# A nanobody against a bacterial glutaredoxin, round by round

## The target and its site

The target was a glutaredoxin from bacteria, possibly one domain of a longer protein. Glutaredoxins are small enzymes that use cysteine chemistry to reduce disulfide bonds.

Target sequence: MSKKVYVYALSTCVHCKNTKKFLEEEGIEYDHVDVDQLTGDEREKVVNEIKEYNPKLSFPTLVVDGEKVIVGLQKDEIKEACGK

The site considered here combined two kinds of surface. Helices supplied H15, V35, D36, R43, V47 and K51, while loops supplied L10, T12, C13, P55, K56, L57, S58 and F59. Greasy side chains (L10, V35, V47, L57, F59) therefore lay among charged ones: the basic R43, K51 and K56, and the acidic D36. A binder here had to offer hydrophobic side chains to the first group and suitable charges to the second.

The binder was a nanobody, a single antibody domain that usually grips its target through three loops, CDR1, CDR2 and CDR3. Residues are numbered straight along the chain, not by an antibody scheme.

Starting binder sequence: EVQLVESGGGLVQAGDSLRLSCTASGRTSSIYAVAWFRQAPGKEREFVSVIILLIDATDYADSVRGRFSISADSAKNTVYLQMNSLKPEDTAVYYCAVREDAGYGDVRDENVYDHWGQGTQVTVSS

Structure prediction before any mutation:
């Protein structure tokens, strides 16, 4: 059973791009949002979601199964959380 | 290169308000976040507030939350810090700082900031 990874990202962030690449290379299924491409109320809602998981508002912020929060491209931590 | 000029500091009474301004010039299109830090005599510089311009997200130190408000006017390349209900404990030199890079670093950490202003003095009398 694969873990669900959700990535809060910025489209211009190198660390976010590298994280998506790493997930793809490891065969880890994920979804994401590029917060900088959102506008208005939708962006505000997503920013508030991120604050609940990661009050520092740093990117990328990964959430595994809606519970485990991983900040940045922490390869070993990501692999452990996803059963690799 | 980015140059920052703070203004709006002064001497006020406890309970008063002040608005600080941080005006950026030079190459401002690469600014990711603008923060205010403050340093009281004999103390380490501490985080006050930040605005992440790209996503219009804000944060505050717990000691100022609910009293201070950060905003931006992109037409003027200026970030404001509205300081309400001032206390003597808010007395400090206030610095604005700019971060160009959206990295892992904590936006509350002074070490992630690339450019700094020279500071403006705020003094709150009891």
């Amino acid at each position: 059973m694969s873990k669900k990874v959700y990535v809060y990202a910025l489209s211009t962030c190198v660390h976010c791009k590298n994280t998506k690449k790493f997930l793809e290379e490891e065969g880890i299924e994920y979804d994401h949002v590029d917060v900088d491409q959102l506008t208005g109320d939708e962006r505000e809602k997503v920013v508030n979601e991120i604050k609940e998981y990661n009050p520092k508002l740093s990117f990328p912020t990964l959430v595994v199964d809606g519970e485990k929060v991983i900040v940045g491209l922490q390869k070993d931590e990501i692999k452990e959380a996803c059963g690799k | 290169e980015v140059q920052l000029v703070e203004s709006g500091g002064g001497l006020v009474q406890a309970g008063d308000s002040l608005r600080l301004s941080c005006t950026a010039s030079g190459r401002t299109s690469s600014i990711y976040a603008v923060a205010w830090f403050r340093q009281a005599p004999g103390k380490e510089r501490e985080f006050v507030s930040v605005i992440i311009l790209l996503i219009d997200a804000t944060d505050y130190a717990d000691s100022v939350r609910g009293r201070f408000s950060i905003s931006a006017d992109s037409a003027k390349n200026t970030v404001y810090l509205q300081m309400n209900s001032l206390k003597p404990e808010d007395t400090a030199v206030y610095y604005c700082a700019v971060r160009e890079d959206a990295g892992y670093g904590d936006v509350r950490d002074e070490n992630v900031y690339d450019h700094w202003g020279q500071g403006t003095q705020v003094t709150v009398s009891s």

Structures and binding outcomes alike were computed here; nothing was measured. At the outset the model could not settle this binder in one reliable position on the target, so its contacts were unknown. Each round changed the parent sequence, meaning the best design so far, and a mutation was carried forward only if the new design scored above it.

## CDR1, CDR2 and the middle of CDR3

The first round combined Y32S in CDR1 with G103A and Y104K in CDR3. The triple mutant scored below the parent sequence, which stayed as it was. Y32S swapped an aromatic ring for a small polar group, G103A added a methyl group, and Y104K replaced a second ring with a positive charge. Neither version had a dependable placement, so no contacts explain the drop, and the three effects cannot be separated.

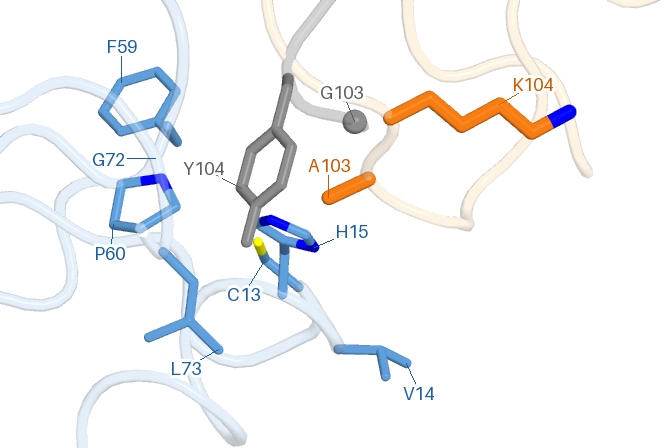
Close-up of Y104K and G103A, with the old side chains in gray, the new ones in orange and target residues including C13, H15, F59 and P60 in blue. In every panel, a dashed line is a polar contact in that particular model; the text counts only contacts that most of the models share.

Next came I55Y, a single mutation in CDR2. It was predicted to be deleterious, and I55 was kept. The change replaced a compact, branched hydrophobic side chain with a larger ring carrying a hydroxyl group. Size or added polarity may have counted against it, but with no reliable placement before or after, that remained a guess.

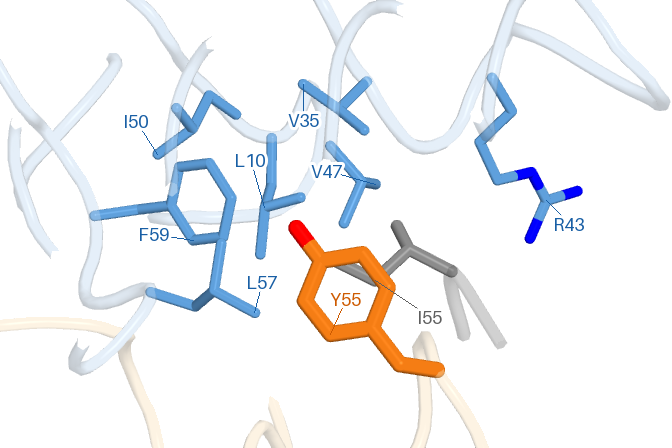
Close-up of I55Y, with target residues including V35, R43, V47 and F59.

G105S, in CDR3, was predicted to be neutral, and the parent sequence was retained. Glycine has no side chain, and serine adds only a small hydroxyl-bearing one. In the model S105 came just within reach of the target's S58, a marginal contact that fits the lack of any clear change.

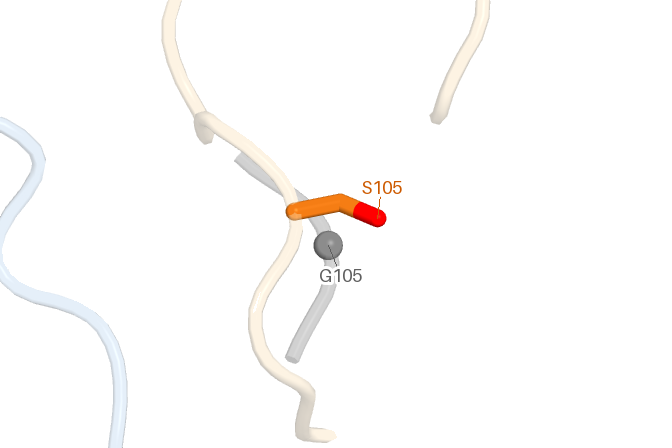
Close-up of G105S, with no target residue near enough to be drawn.

A102Y, also in CDR3, left predicted affinity about where it had been, so A102 stayed. A small methyl group had become a large aromatic side chain, yet the model still found no dependable position for the loop. The contacts cannot say whether the ring had anything to rest against.

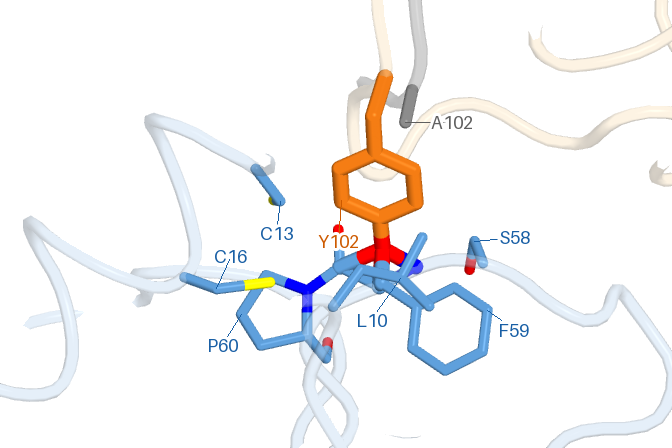
Close-up of A102Y, with target residues including L10, C13, F59 and P60.

## Position 104 and its surroundings

The following round joined Y32W in CDR1, D59S in CDR2 and Y104R in CDR3. By the model, this combination was less likely to bind than the parent sequence, and it was dropped. It enlarged one ring, removed a negative charge and exchanged another ring for a positive charge. No trustworthy contacts were available on either side of the comparison, so the loss belongs to the set and not to any one member.

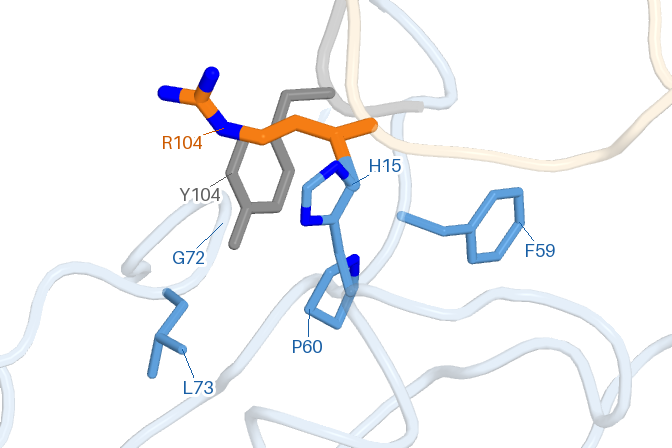
Close-up of Y104R, with target residues including H15, F59, P60 and L73.

I52P and I55L in CDR2 were then tested with V107I in CDR3. The trio scored below the parent sequence, which again went forward unchanged. I55L and V107I were mild swaps between hydrophobic side chains. I52P was the more drastic change on paper, because proline restricts the backbone, but nothing here isolated its effect and the model offered no settled contacts.

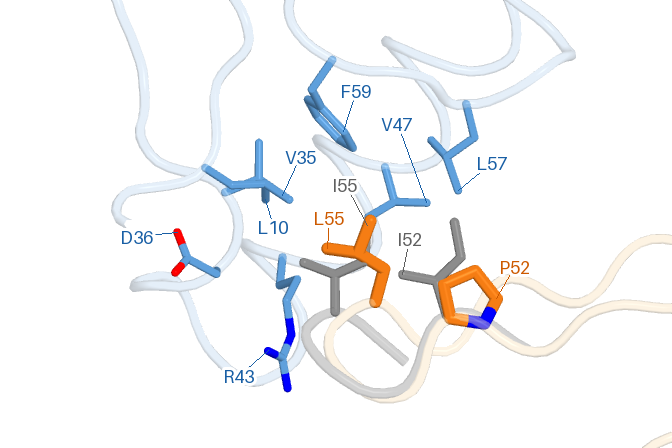
Close-up of I55L and I52P, with target residues including V35, R43, L57 and F59.

Y104I tested position 104 by itself. The model rated it neutral, and Y104 remained. The mutation gave up the ring and its hydroxyl group but kept a hydrophobic side chain. Both versions lacked a reliable placement, so the tie does not show that the two side chains would do the same job in a defined interface.

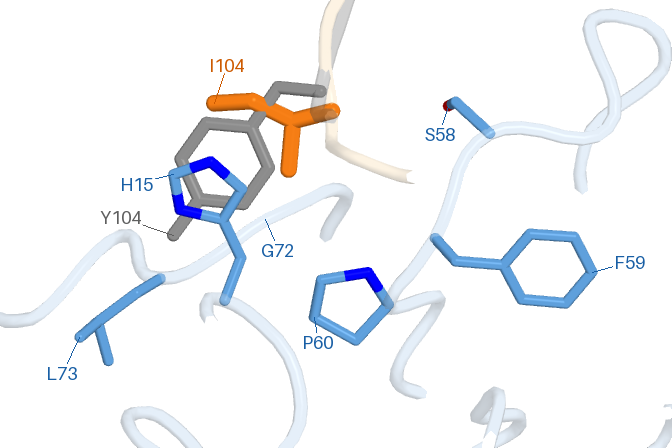
Close-up of Y104I, with target residues including H15, S58, F59 and L73.

Y104W kept an aromatic side chain at that position and made it larger. Predicted affinity was again essentially unchanged, and the tyrosine stayed. As with isoleucine, there were no dependable contacts to compare. Hydrophobic replacements at 104 were tolerated in this unsettled background, which is as far as the evidence goes.

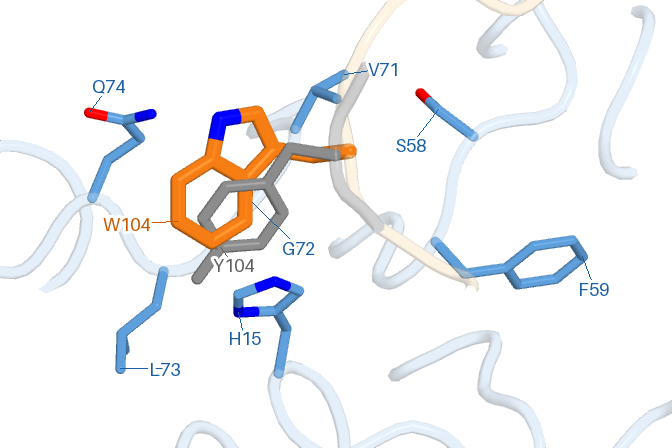
Close-up of Y104W, with target residues including H15, F59, V71 and L73.

## CDR1 position 32 and its partners

Y32F in CDR1, L54G in CDR2 and D106W in CDR3 were tried together. The set was predicted to be deleterious, and none of it was kept. Y32F removed only a hydroxyl group, whereas L54G deleted a whole hydrophobic side chain and D106W traded a negative charge for a bulky ring. The model gave no firm contacts, so blame cannot be divided among them.

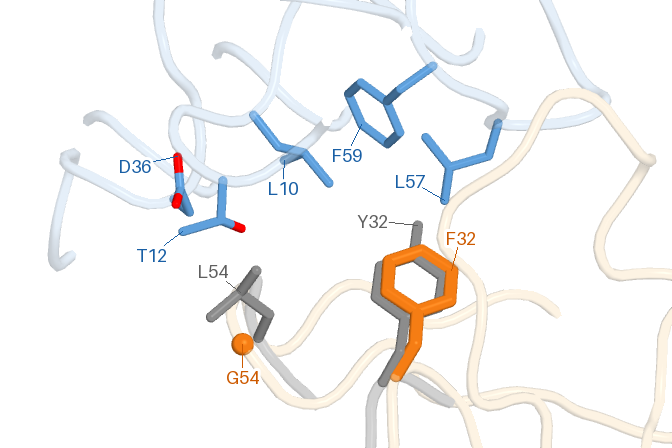
Close-up of L54G and Y32F, with target residues including L10, D36, L57 and F59.

Y32K then changed CDR1 alone. Predicted affinity decreased, and Y32 was retained. This was the clearest test yet of the position, since nothing else had moved. A flexible, positively charged chain had replaced an aromatic ring, and the loss of that ring may have mattered, although no settled contact was there to confirm it.

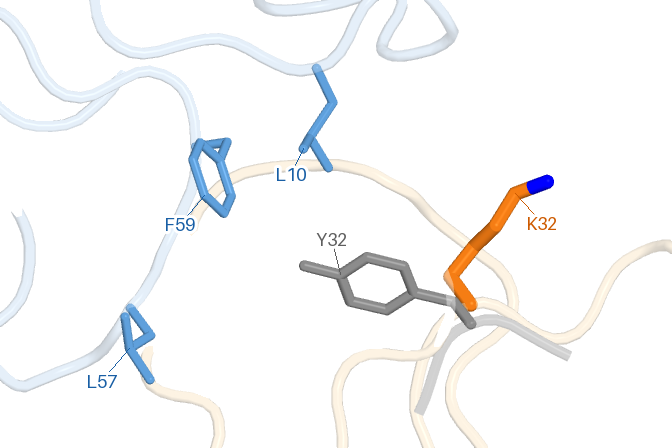
Close-up of Y32K, with target residues L10, L57 and F59.

Another round put Y32T in CDR1 together with T58I in CDR2 and A102R in CDR3. The triple mutant scored below the parent sequence and was set aside. It shortened the side chain at 32, made position 58 more hydrophobic and brought a positive charge to 102. The placement remained unreliable, so the contacts give no reason for the result.

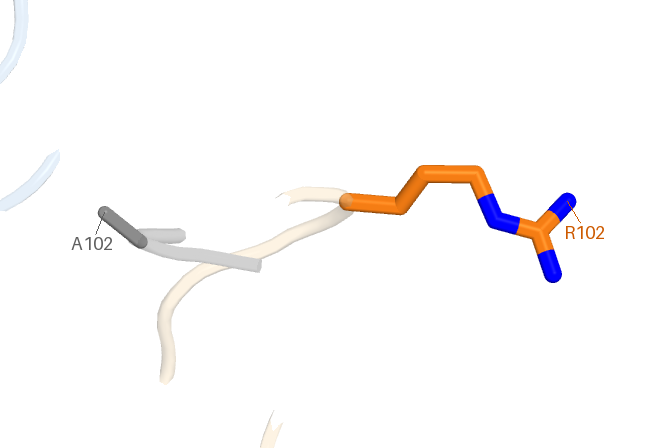
Close-up of A102R, with the old binder laid onto the new pose and no target residue near enough to be drawn.

## CDR2 and the start of CDR3

D59L in CDR2 was combined with R99L and A102I in CDR3. Predicted affinity increased by a large margin, and all three mutations entered the parent sequence. The model now placed the binder with confidence. L59 rested against the target's K51 and L57, and I102 against L10 and T12, while L99 made no steady contact. Two larger hydrophobic side chains meeting a partly greasy surface plausibly helped, but the three mutations were never separated, so the gain belongs to the group.

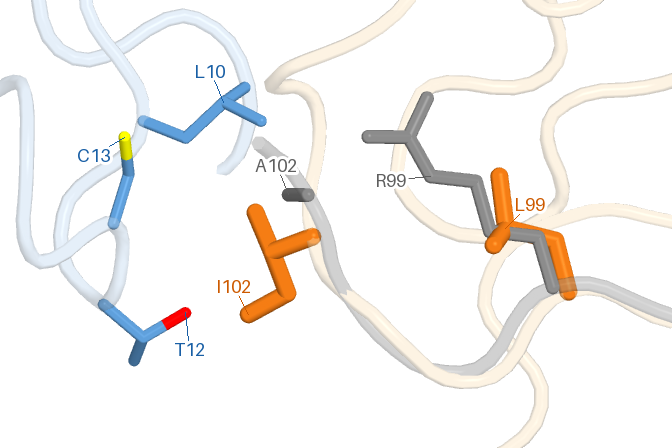
Close-up of A102I and R99L, with target residues L10, T12 and C13.

With a placement to examine, I55D returned to CDR2. It scored far below the parent sequence, and I55 stayed. In the parent, I55 sat against V35, D36, R43 and F59 on the target, and its backbone formed a hydrogen bond to R43. With aspartate there, the model lost its dependable placement altogether. A likely reason is that a charged side chain suits the hydrophobic V35 and F59 poorly and is repelled by the acidic D36.

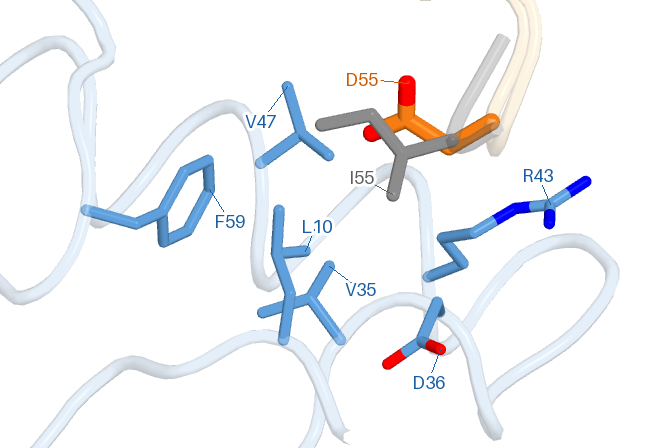
Close-up of I55D, with the variant laid onto the earlier design's pose and target residues including V35, D36, R43 and F59.

D106G, in CDR3, removed an acidic side chain. The modelled interaction became much weaker, and D106 was kept. The aspartate had been in contact with the target's K56, and glycine had no side chain to replace it. Losing a negative charge beside a positive lysine is a reasonable explanation, and here too the confident placement disappeared.

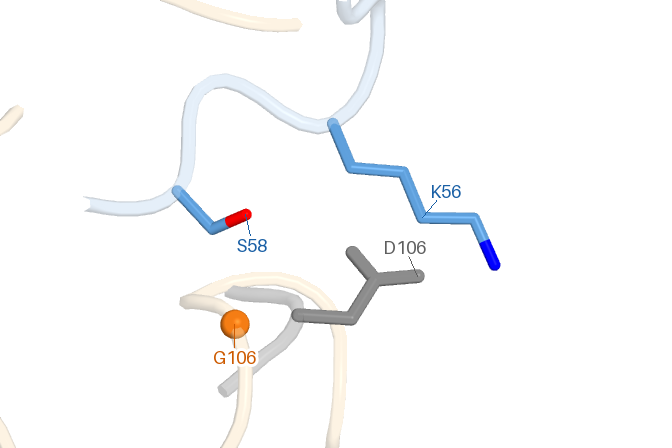
Close-up of D106G, with target residues K56 and S58.

## The later part of CDR3

R108Q changed a charged CDR3 residue to a neutral, polar one. It was predicted to be beneficial, and Q108 joined the parent sequence. R108 had lain against K56, placing two positive charges close together. Q108 touched P55 only slightly, while the binder's D106 now formed a salt bridge with K56. Relief from the like charge probably contributed.

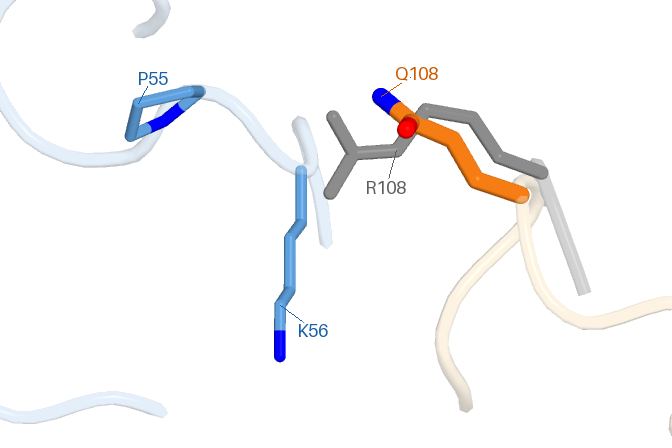
Close-up of R108Q, with target residues P55 and K56.

G105S was tried again, this time in the improved background. The design scored above the parent sequence, so S105 was carried forward. Its own contact hardly changed, since glycine and serine alike only grazed the target's S58. The model also showed I102 resting against T12, but that shift is a thin explanation, and the direct contacts do not account for the gain. The same mutation had been neutral in the starting binder, a reminder that a result depends on its background.

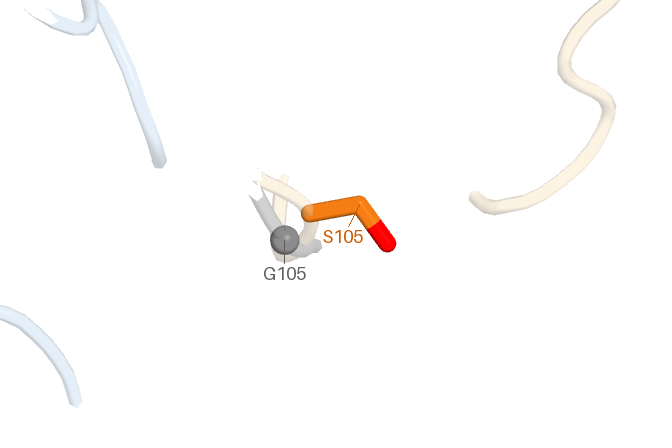
Close-up of G105S in the later background, with no target residue near enough to be drawn.

## CDR1 and CDR2 side by side

Y32M in CDR1 was joined by L54G and L59Q in CDR2. The combination was far less likely to bind, by the model, and the parent sequence was left alone. Before the change, Y32 rested on L10, L54 on L10 and D36, and L59 on K51 and L57. Afterwards no reliable placement remained. The set removed one hydrophobic side chain and made another polar, which fits poorly with the greasy L10 and L57, but the share of each mutation is unknown.

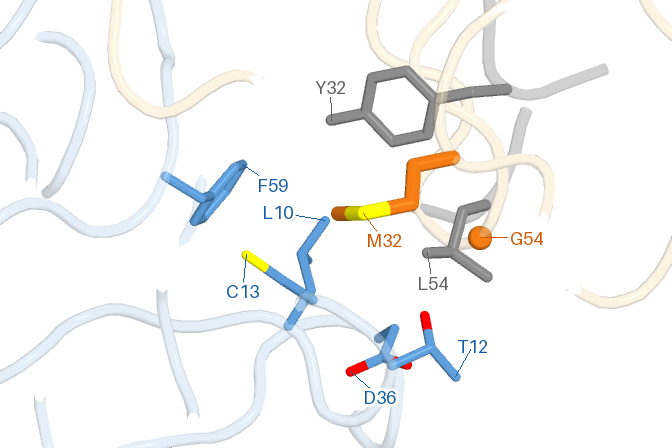
Close-up of L54G and Y32M, with target residues including L10, T12, D36 and F59.

## The resulting interface

The best design overall was therefore the parent sequence carrying D59L, R99L, A102I, R108Q and G105S. It scored far above the starting binder, and its modelled interface was confident.

Final binder sequence: EVQLVESGGGLVQAGDSLRLSCTASGRTSSIYAVAWFRQAPGKEREFVSVIILLIDATLYADSVRGRFSISADSAKNTVYLQMNSLKPEDTAVYYCAVLEDIGYSDVQDENVYDHWGQGTQVTVSS

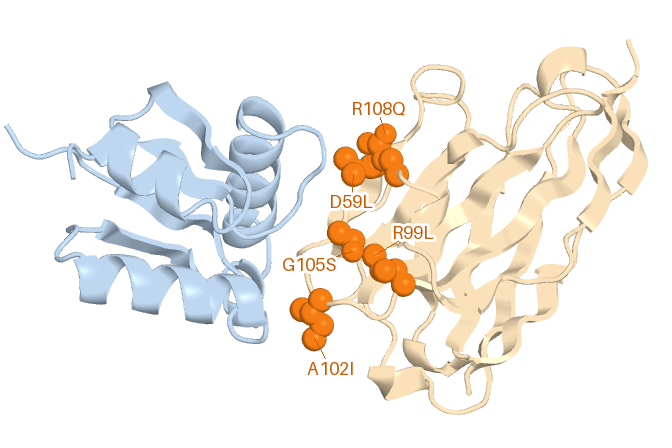
The whole final complex, with the target in pale blue, the binder in pale orange and the side chains that differ from the start shown as orange spheres.

## What this target wants from a binder

The predictions favor a hydrophobic CDR2 set against the target's mixed helix and loop surface. I55 was central, meeting V35, D36, R43 and F59. Tyrosine and aspartate each scored lower there when tested alone, and leucine did so only in company. Around it, I52 lay on L57, A57 on V47, L54 on L10 and D36, and L59 on K51 and L57. Leucine at 59 arrived in a winning set, whereas serine and glutamine appeared in losing ones, so the preference for a greasy side chain there is likely but not isolated. The same caution applies to keeping L54, since glycine was tested only alongside other mutations.

In CDR1, the predictions favor keeping Y32, which rested on L10. Every replacement tried was in a design that scored lower, though only lysine was tested alone. In CDR3, isoleucine at 102 suited the surface around T12 and C13, again with credit shared across its set. Y104 lay against H15. Isoleucine and tungsten-sized bulk in the form of tryptophan were neutral there, but only before the binder had a settled placement.

Charge mattered most clearly around K56. The predictions favor an acid at 106, where D106 formed a salt bridge with that lysine, and they disfavor a positive side chain at 108, where neutral glutamine did better than arginine. Serine at 105 helped in the later background for reasons the contacts leave open.

Backbone contacts completed the modelled interface: hydrogen bonds from the backbones of I55 to R43 and T58 to K51, and one between the backbones of G103 and F59. For a new binder, the predictions favor preserving the loop shapes that allow these bonds, filling the greasy patches with hydrophobic side chains, placing a negative charge at K56, and avoiding an acid at the center of CDR2.